# Mutating a minibinder against a Bacteroidales adhesin head protein

The target was a putative auto-transporter adhesin head GIN domain-containing protein from Bacteroidales, possibly just one domain of it: MKKVALFLAGLGFCLMSQAEEPVKNFYFAGYKAVFIPSDTFRVEVGNPELGTRKLKDGILSFTLKDASGKMPKDVVYIYTNDIHRISMSYSELIADQSFSVDSLSISLAAGSMGTMNVKAKYLHVSAGAGSQLILKGETDVLDCTTKGNSCVNTNELKVRKKECKE

The starting design was an 88-residue minibinder: GKKKLTKKEIEQLLDLVDFFLDEIEENSDSSDALEPTYDQFLFIMPRYASPSTKKKYKKAIKKNSSKELKKQLKKLYNKLKKKLKKLQ

Structure prediction before any mutation:
Amino acid sequence: MKKVALFLAGLGFCLMSQAEEPVKNFYFAGYKAVFIPSDTFRVEVGNPELGTRKLKDGILSFTLKDASGKMPKDVVYIYTNDIHRISMSYSELIADQSFSVDSLSISLAAGSMGTMNVKAKYLHVSAGAGSQLILKGETDVLDCTTKGNSCVNTNELKVRKKECKE
Amino acid sequence: GKKKLTKKEIEQLLDLVDFFLDEIEENSDSSDALEPTYDQFLFIMPRYASPSTKKKYKKAIKKNSSKELKKQLKKLYNKLKKKLKKLQ
Repeated sequence: MKKVALFLAGLGFCLMSQAEEPVKNFYFAGYKAVFIPSDTFRVEVGNPELGTRKLKDGILSFTLKDASGKMPKDVVYIYTNDIHRISMSYSELIADQSFSVDSLSISLAAGSMGTMNVKAKYLHVSAGAGSQLILKGETDVLDCTTKGNSCVNTNELKVRKKECKE
Repeated sequence: GKKKLTKKEIEQLLDLVDFFLDEIEENSDSSDALEPTYDQFLFIMPRYASPSTKKKYKKAIKKNSSKELKKQLKKLYNKLKKKLKKLQ
């Protein structure tokens, strides 16, 4: 409810609220999250009744209420021009169009899978608990950690300097 | 559900707990990131844990402390390692 109101409210609600942070940090549990480059921040949720949305201090999260069965059970579209952190648990990440960012952190866990197309200076990736990520685009620095039968595919990622920890 | 965990399920849960311990450590100075990380962990727990275990983790988040949450996760990790050793 309030996240949709925040998107639709524009500058009018900013006059009633101090210290609103740009939304750059995104957390998902049980969702398919689709990131689309846009100059206007907008969020669209397939079925808002299926989960809990939380927004606090520039952190937007979606957690499904029902953890049983196969995931994802719903979709969230994120229209934005900047991303700082994406965290996925038992979720799917779709970001096929290129995002130009300075520093981006991506964490995938619990069988999450995804594709991220990015042009970055610093790209930090953690994948664990059976997660798989395909990275595309380019970055100056890649810091990548994988655990628990996880895979980060960098075949389509151009890296000027790579740091690998295992 | 209070089913017995298989060896493979215990190994998967150990990996998941280890991953969340790392995530909490990397975000220990940001109290705003602790809640969504914990919500992600609690989302997965019904696949592997009883309602009473889930309630214990909710109590840990009420203290709003990464130190207490790490303590509870380390306890779970050690319990799971003991169970795994008995299956080997």

The site spanned target strands and adjoining loops. Binder helix 1 lay over the target's small Ala109, Gly128 and Ala129, forming salt bridges with target Arg85 and Lys147. Helix 2 ran from the target's Lys54 and Tyr27 to its Tyr90.

All structures and outcomes here were computed rather than measured, and real binding may differ. Each design was made from the incumbent, the best design so far, and compared with it. Mutated residues were always the binder's.

## 1. Gln40 to Asn, Ile44 to Val

Gln40 had packed against target Tyr27 and Ser89 and hydrogen-bonded to target Phe28 and Ser87; Ile44 had touched target Ala110. With both shortened, predicted affinity stayed about where it was, and the incumbent remained.

Asn40 lost target Tyr27 and Phe28 but still engaged both serines, and Val44 still reached target Ala110, which perhaps sufficed.

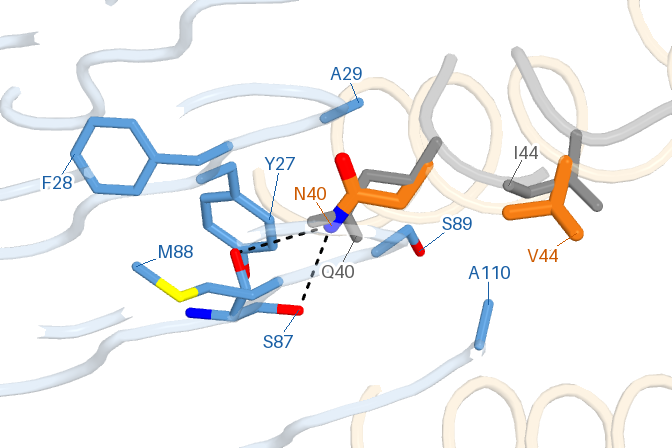
Gln40 to Asn and Ile44 to Val, with old side chains gray, new ones orange, and target residues including Tyr27, Ser89 and Ala110 blue. Throughout, dashed lines are the polar contacts of just the one model drawn; some don't hold up in repeat predictions, and the text doesn't count them.

## 2. Leu16 to Trp, Glu26 to Thr, Gln40 to Val

Leu16 had rested on target Ala129, Glu26 had no stable partner, and Gln40 had bonded to target Phe28 and Ser87. So edited, the binder was predicted to bind far less strongly and was discarded.

It could not be placed reliably on the target. Tryptophan's bulk or the loss of glutamine's hydrogen bonds may have hurt.

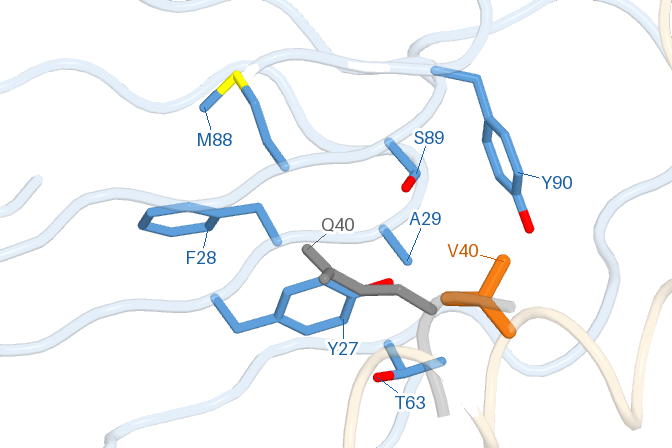
Gln40 to Val, with target Tyr27, Phe28 and Ser89.

## 3. Phe19 to Leu, Asp22 to Glu, Phe43 to Tyr

Phe19 had covered target Ala109, Ser126 and Gly128, and Asp22 had paired with target Lys147. Phe43 had nestled among target residues including Ala29, Leu64, Met71 and Tyr90. The computed verdict was worse binding, so the incumbent stood.

The pose was too uncertain to explain this. Even conservative mutations could have spoiled a close fit, by removing a flat ring or adding a hydroxyl.

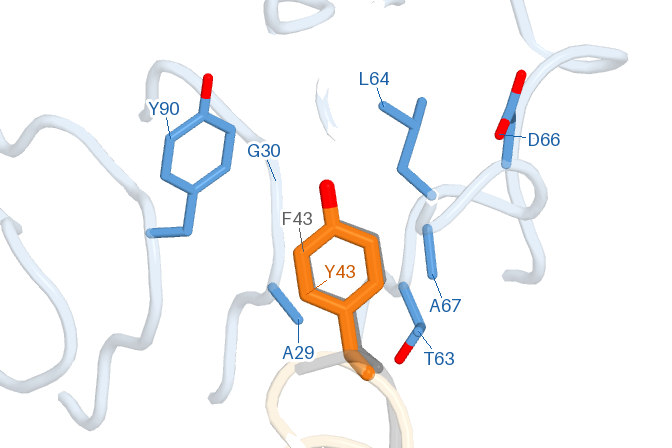
Phe43 to Tyr, with target Ala29, Leu64 and Tyr90.

## 4. Leu16 to Ser, Pro46 to Asp, Arg47 to Tyr

Leu16 had contacted target Ala129, and Pro46 had grazed target Ala67. Arg47 had bonded to the backbone of target Ala67 and leaned on target Tyr90. With these mutations applied, predicted binding was roughly maintained, and none was kept.

Ser16 and Asp46 only brushed the target, Tyr47 lay against target Ala67, and binder Asp32 gained a salt bridge to target Lys56. Gains may have offset losses.

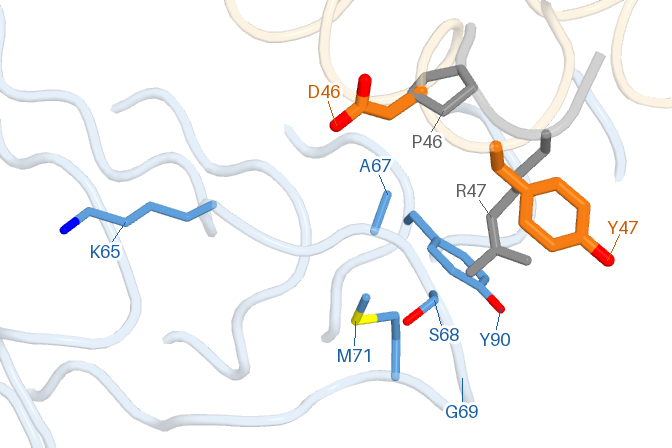
Arg47 to Tyr and Pro46 to Asp, with target Lys65, Ala67 and Tyr90.

## 5. Phe19 to Leu, Phe20 to Leu, Glu23 to Gly

Phe19 had covered the patch around target Ala109, Phe20 had skimmed target Ser89, and Glu23 had bonded to target Arg85 and Ser107. Following these mutations, modelled binding was far weaker, and the design was dropped.

No dependable pose emerged. Glycine removed a carboxylate and tends to destabilize helices, though Leu19, shared with design 3, was also suspect.

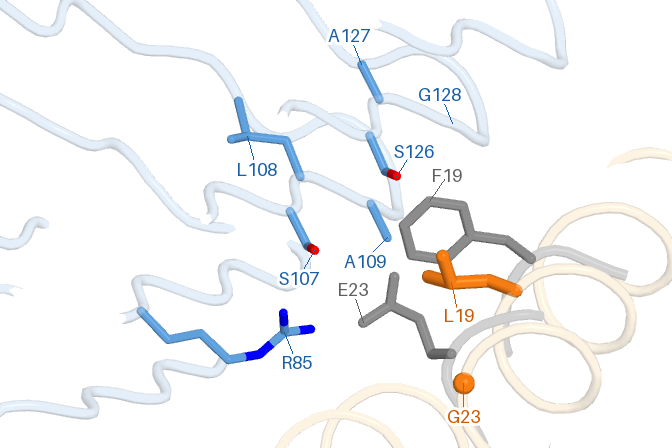
Phe19 to Leu and Glu23 to Gly, laid onto the earlier design's pose, with target Arg85, Ser107 and Ala109.

## 6. Leu16 to Val, Asp39 to Leu, Gln40 to Leu

Leu16 had touched target Ala129, Asp39 had paired with target Lys54, and Gln40 had bonded to target Phe28 and Ser87. With these replacements, predicted affinity fell steeply, leaving the incumbent in place.

The binder's position was again unresolved, so contacts could not show which mutation was responsible.

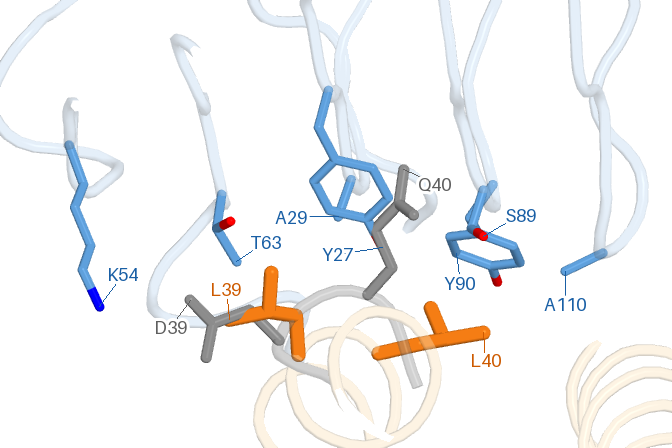
Gln40 to Leu and Asp39 to Leu, with target Tyr27, Lys54 and Ser89.

## 7. Gln40 to Leu, Ile44 to Ala

Gln40 had held a polar side chain against target Tyr27 and Ser89, while Ile44 had met target Ala110. Edited this way, the binder was predicted to bind far more strongly and became the incumbent.

Leu40 fitted against target Tyr27, Ala29, Ser87, Met88 and Ser89, with a backbone hydrogen bond to the last. Ala44 met target Tyr90, and binder Phe20 and Glu26 gained contacts with target Ala109 and His124, respectively. Nonpolar packing at 40 with less bulk at 44 probably seated both helices better. Since design 6 also carried Leu40, its companions evidently mattered.

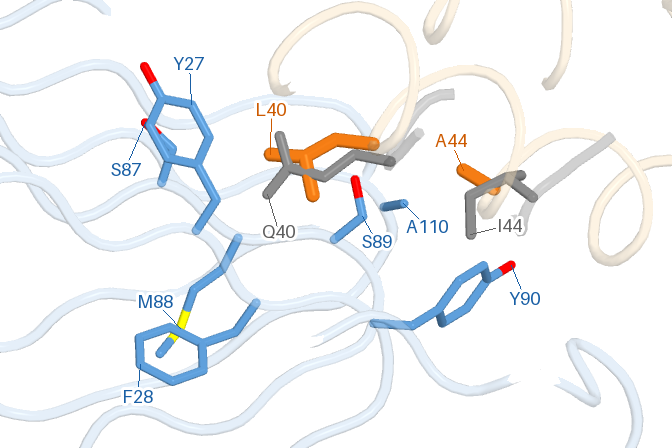
Gln40 to Leu and Ile44 to Ala, with target Tyr27, Met88, Ser89 and Tyr90.

## 8. Phe20 to Tyr, Asp32 to Ser, Asp39 to Glu

Phe20 had touched target Ala109, Asp32 had sat near target Asp57, and Asp39 by now lacked a steady partner. The computed verdict was improved binding, and all three mutations were carried forward.

Tyr20 preserved the packing, Ser32 removed a negative charge facing another, and the longer Glu39 reached target Lys54. Better charge matching was a plausible reason, although no mutation was tested alone.

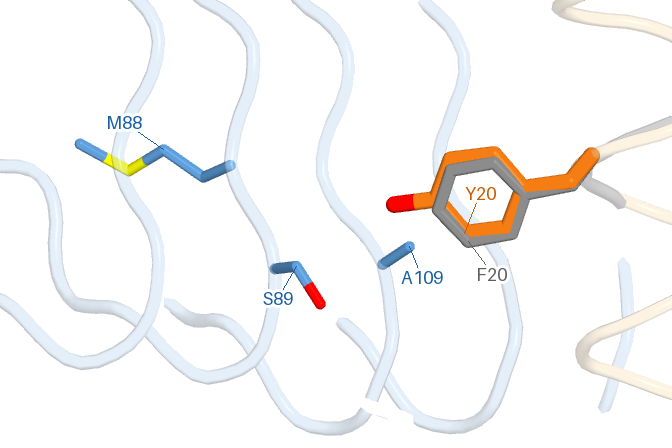
Phe20 to Tyr, with target Met88, Ser89 and Ala109.

## 9. Ala33 to Arg, Glu35 to Asp

Ala33 had grazed target Tyr27 and Ile59, and Glu35 had formed a salt bridge with target Lys54. With both mutations applied, predicted binding was greatly reduced, and neither was kept.

Arg33 found no lasting partner, while Asp35 traded the bridge for a hydrogen bond to target Tyr27. Aspartate, one carbon shorter, may have been unable to reach the lysine.

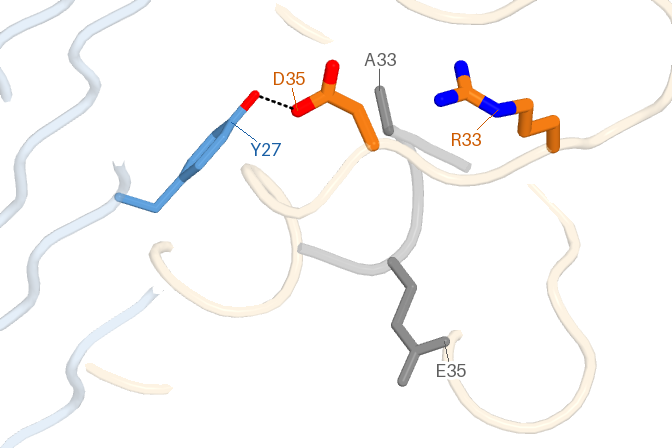
Glu35 to Asp and Ala33 to Arg, with target Tyr27 and the old binder laid onto the new pose.

## 10. Glu23 to Leu, Phe43 to Val, Tyr48 to Trp

Glu23 had bonded to target Ser107, Phe43 had filled the space between target Ala29, Leu64 and Tyr90, and Tyr48 had made no stable contact. Following these mutations, the binder was expected to bind far more weakly and was set aside.

Val43 retained only target Ala29, Leu23 touched the serine without a hydrogen bond, and Trp48 stayed unengaged. Lost aromatic packing and the missing bond probably outweighed new contacts elsewhere.

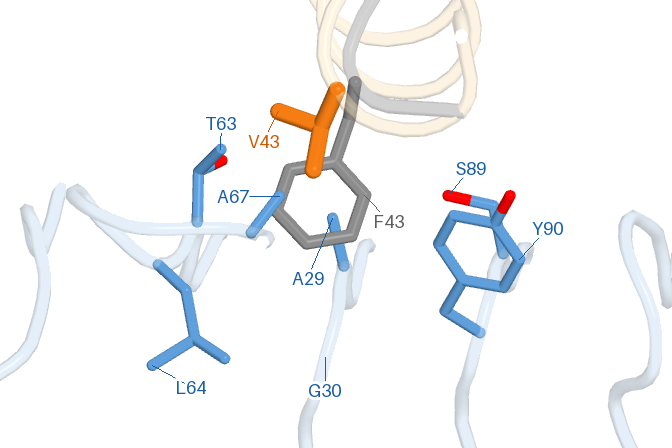
Phe43 to Val, with target Ala29, Leu64 and Tyr90.

## 11. Leu5 to Phe, Ala33 to Arg, Pro36 to Ala

Leu5, in a loop, had no regular partner; Ala33 had lightly touched target Tyr27 and Ile59, and Pro36 had packed against both. With these mutations, predicted affinity hardly moved, so the incumbent stayed.

Phe5 added no contact, and Ala36 kept only target Tyr27. Arg33 lay against target Ile59 and Arg85, where charge repulsion may have cancelled the extra packing. Its tolerance here cast suspicion on Asp35 in design 9.

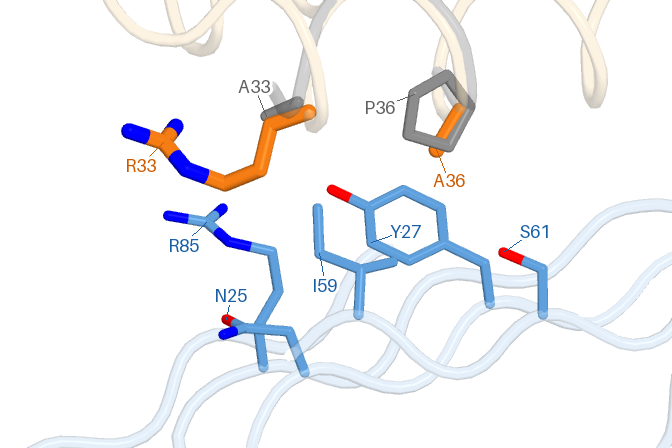
Ala33 to Arg and Pro36 to Ala, with target Tyr27, Ile59 and Arg85.

## 12. Glu26 to Lys, Met45 to Leu, Lys63 to Ala

In the incumbent, Glu26 had only skimmed target Ser126, and Met45 and Lys63 had no steady target contacts. So mutated, the binder was predicted to bind more strongly and took over as incumbent.

Lys26 hydrogen-bonded to target Ser126, while binder Phe43 and Ala44 regained contact with target Met71 and Tyr90, respectively. Lysine's reach may have helped, but Leu45 and Ala63, though still unengaged, could have contributed through their helices.

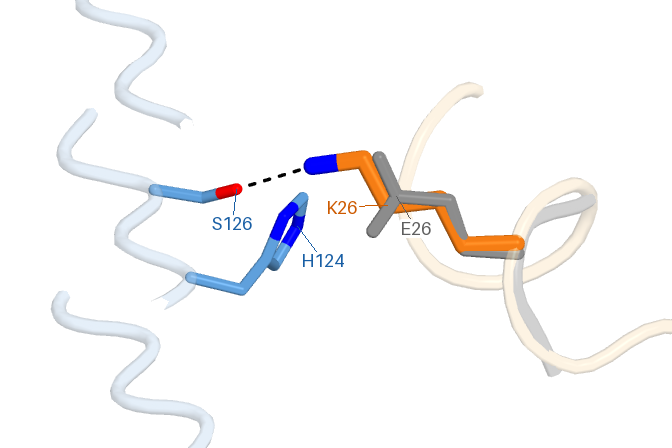
Glu26 to Lys, with target His124 and Ser126.

## 13. Leu16 to Val, Ala33 to Arg, Glu35 to Asp

Leu16 had spanned target Ala110 and Ala129, Ala33 had brushed target Tyr27 and Ile59, and Glu35 had paired with target Lys54. The modelled verdict was much worse binding, and the incumbent held.

Val16 and Arg33 made only glancing contact, Asp35 had no partner, and binder Arg47 lost its hydrogen bond to target Tyr90. Shorter side chains probably loosened both helices' hold.

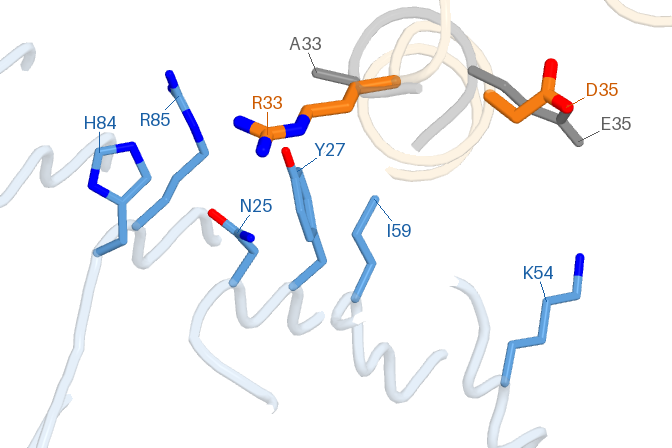
Ala33 to Arg and Glu35 to Asp, with target Tyr27, Lys54 and Ile59.

## 14. Ala33 to Phe, Pro36 to Val, Arg47 to Val

Ala33 and Pro36 had faced target Tyr27 and Ile59, while Arg47 had hydrogen-bonded to the target's Tyr90 and Gly69 backbone. With these mutations applied, predicted binding was reduced, and the design was dropped.

Phe33 spread over target Asn25, Tyr27, Ile59 and Arg85, and Val36 kept proline's partners, but Val47 lost contact. The new packing apparently could not repay the loss of arginine's bonds.

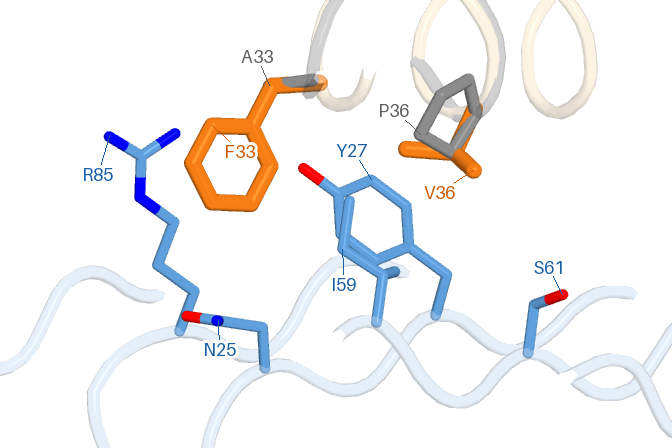
Ala33 to Phe and Pro36 to Val, with target Asn25, Tyr27, Ile59 and Arg85.

## 15. Lys7 to Ile, Gln12 to Phe, Ala33 to Arg

Lys7 and Gln12 had lacked stable partners, and Ala33 had grazed target Tyr27 and Ile59. Following these mutations, the binder was expected to bind about as strongly as before, and none was retained.

Ile7 stayed unengaged, while Phe12 reached target Ala110 and Ala129. Any benefit may have been offset as Arg33 approached the like-charged target Arg85 and binder Arg47 lost its bond to target Tyr90.

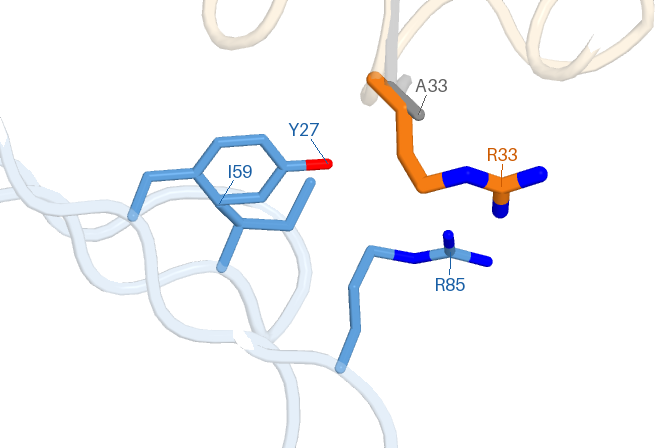
Ala33 to Arg, with target Tyr27, Ile59 and Arg85.

## 16. Asp15 to Asn, Leu16 to Val, Asp29 to Asn

Asp15 had rested on target Ala129 and Gly148, and Leu16 on target Ala110 and Ala129; loop residue Asp29 had no steady partner. With these mutations, predicted affinity fell sharply, and the incumbent remained.

Asn15 kept its contacts and Asn29 gained none, but Val16 scarcely reached target Ala129. Because serine had been tolerated at 16, lost packing alone seemed insufficient. Valine's branching near the backbone, or the removal of two negative charges, may have mattered.

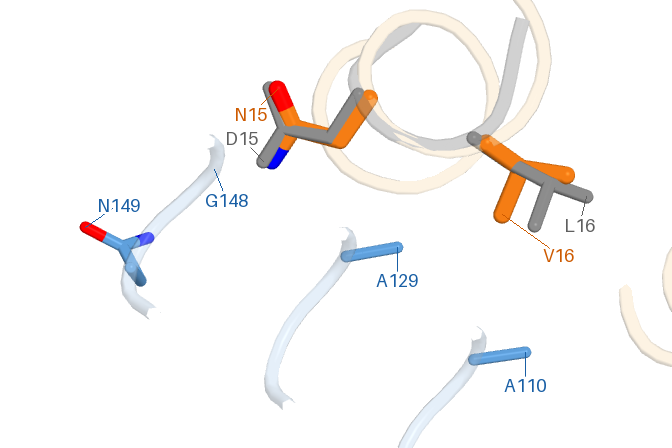
Asp15 to Asn and Leu16 to Val, with target Ala110, Ala129 and Gly148.

## 17. Leu16 to Val, Leu40 to Met, Phe43 to Met

Leu16 had covered target Ala110 and Ala129, while Leu40 and Phe43 had packed extensively around target Ala29. So edited, the binder was predicted to bind far less strongly and was discarded.

Val16 kept only target Ala110, Met40 only target Ser89, and Met43 only target Thr63, Leu64 and Ala67. All three remained nonpolar, suggesting that shape mattered beyond hydrophobicity.

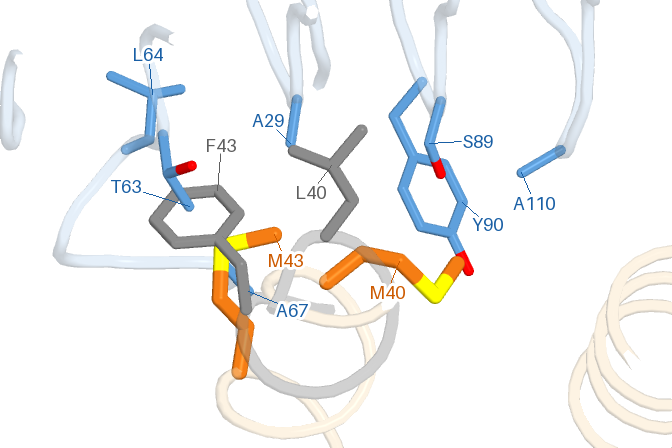
Phe43 to Met and Leu40 to Met, with target Ala29, Leu64 and Ser89 and the old binder laid onto the new pose.

## The final design and what the target favored

Design 12 was the best overall, with far stronger predicted binding than the start and a confidently modelled interface. It carried Leu40 and Ala44 from design 7, Tyr20, Ser32 and Glu39 from design 8, and its own Lys26, Leu45 and Ala63.

Its sequence was: GKKKLTKKEIEQLLDLVDFYLDEIEKNSDSSSALEPTYELFLFALPRYASPSTKKKYKKAIKANSSKELKKQLKKLYNKLKKKLKKLQ

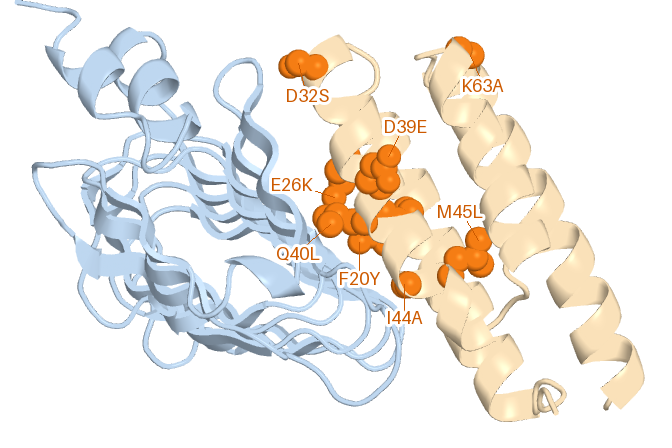
The final complex, with the target pale blue, the binder pale orange, and side chains that differ from the start as orange spheres.

Because mutations came in groups, preferences at single positions remained inferences. On binder helix 2, the predictions favored a closely fitted nonpolar core: Leu40 against target Tyr27 and Ser89, Phe43 between target Ala29, Leu64 and Tyr90, and a small Ala44. Around it they favored long polar side chains, with Glu35 reaching target Lys54 and Arg47 bonding to target Gly69 and Tyr90, plus a neutral residue at 32 near target Asp57. The salt bridge from binder Glu39 did not persist in the final model.

On helix 1, they favored Leu16 and aromatic rings at 19 and 20 over the target's alanine-rich patch, acidic residues at 18 and 22 beside target Lys147, and hydrogen-bonding side chains at 23 and 26 for target Ser107 and Ser126.

The predictions argued against combinations containing binder Val16, Leu19 or Asp35, or replacing Phe43. Larger side chains at binder positions 12 and 33 could add contacts, but no design carrying them improved predicted binding.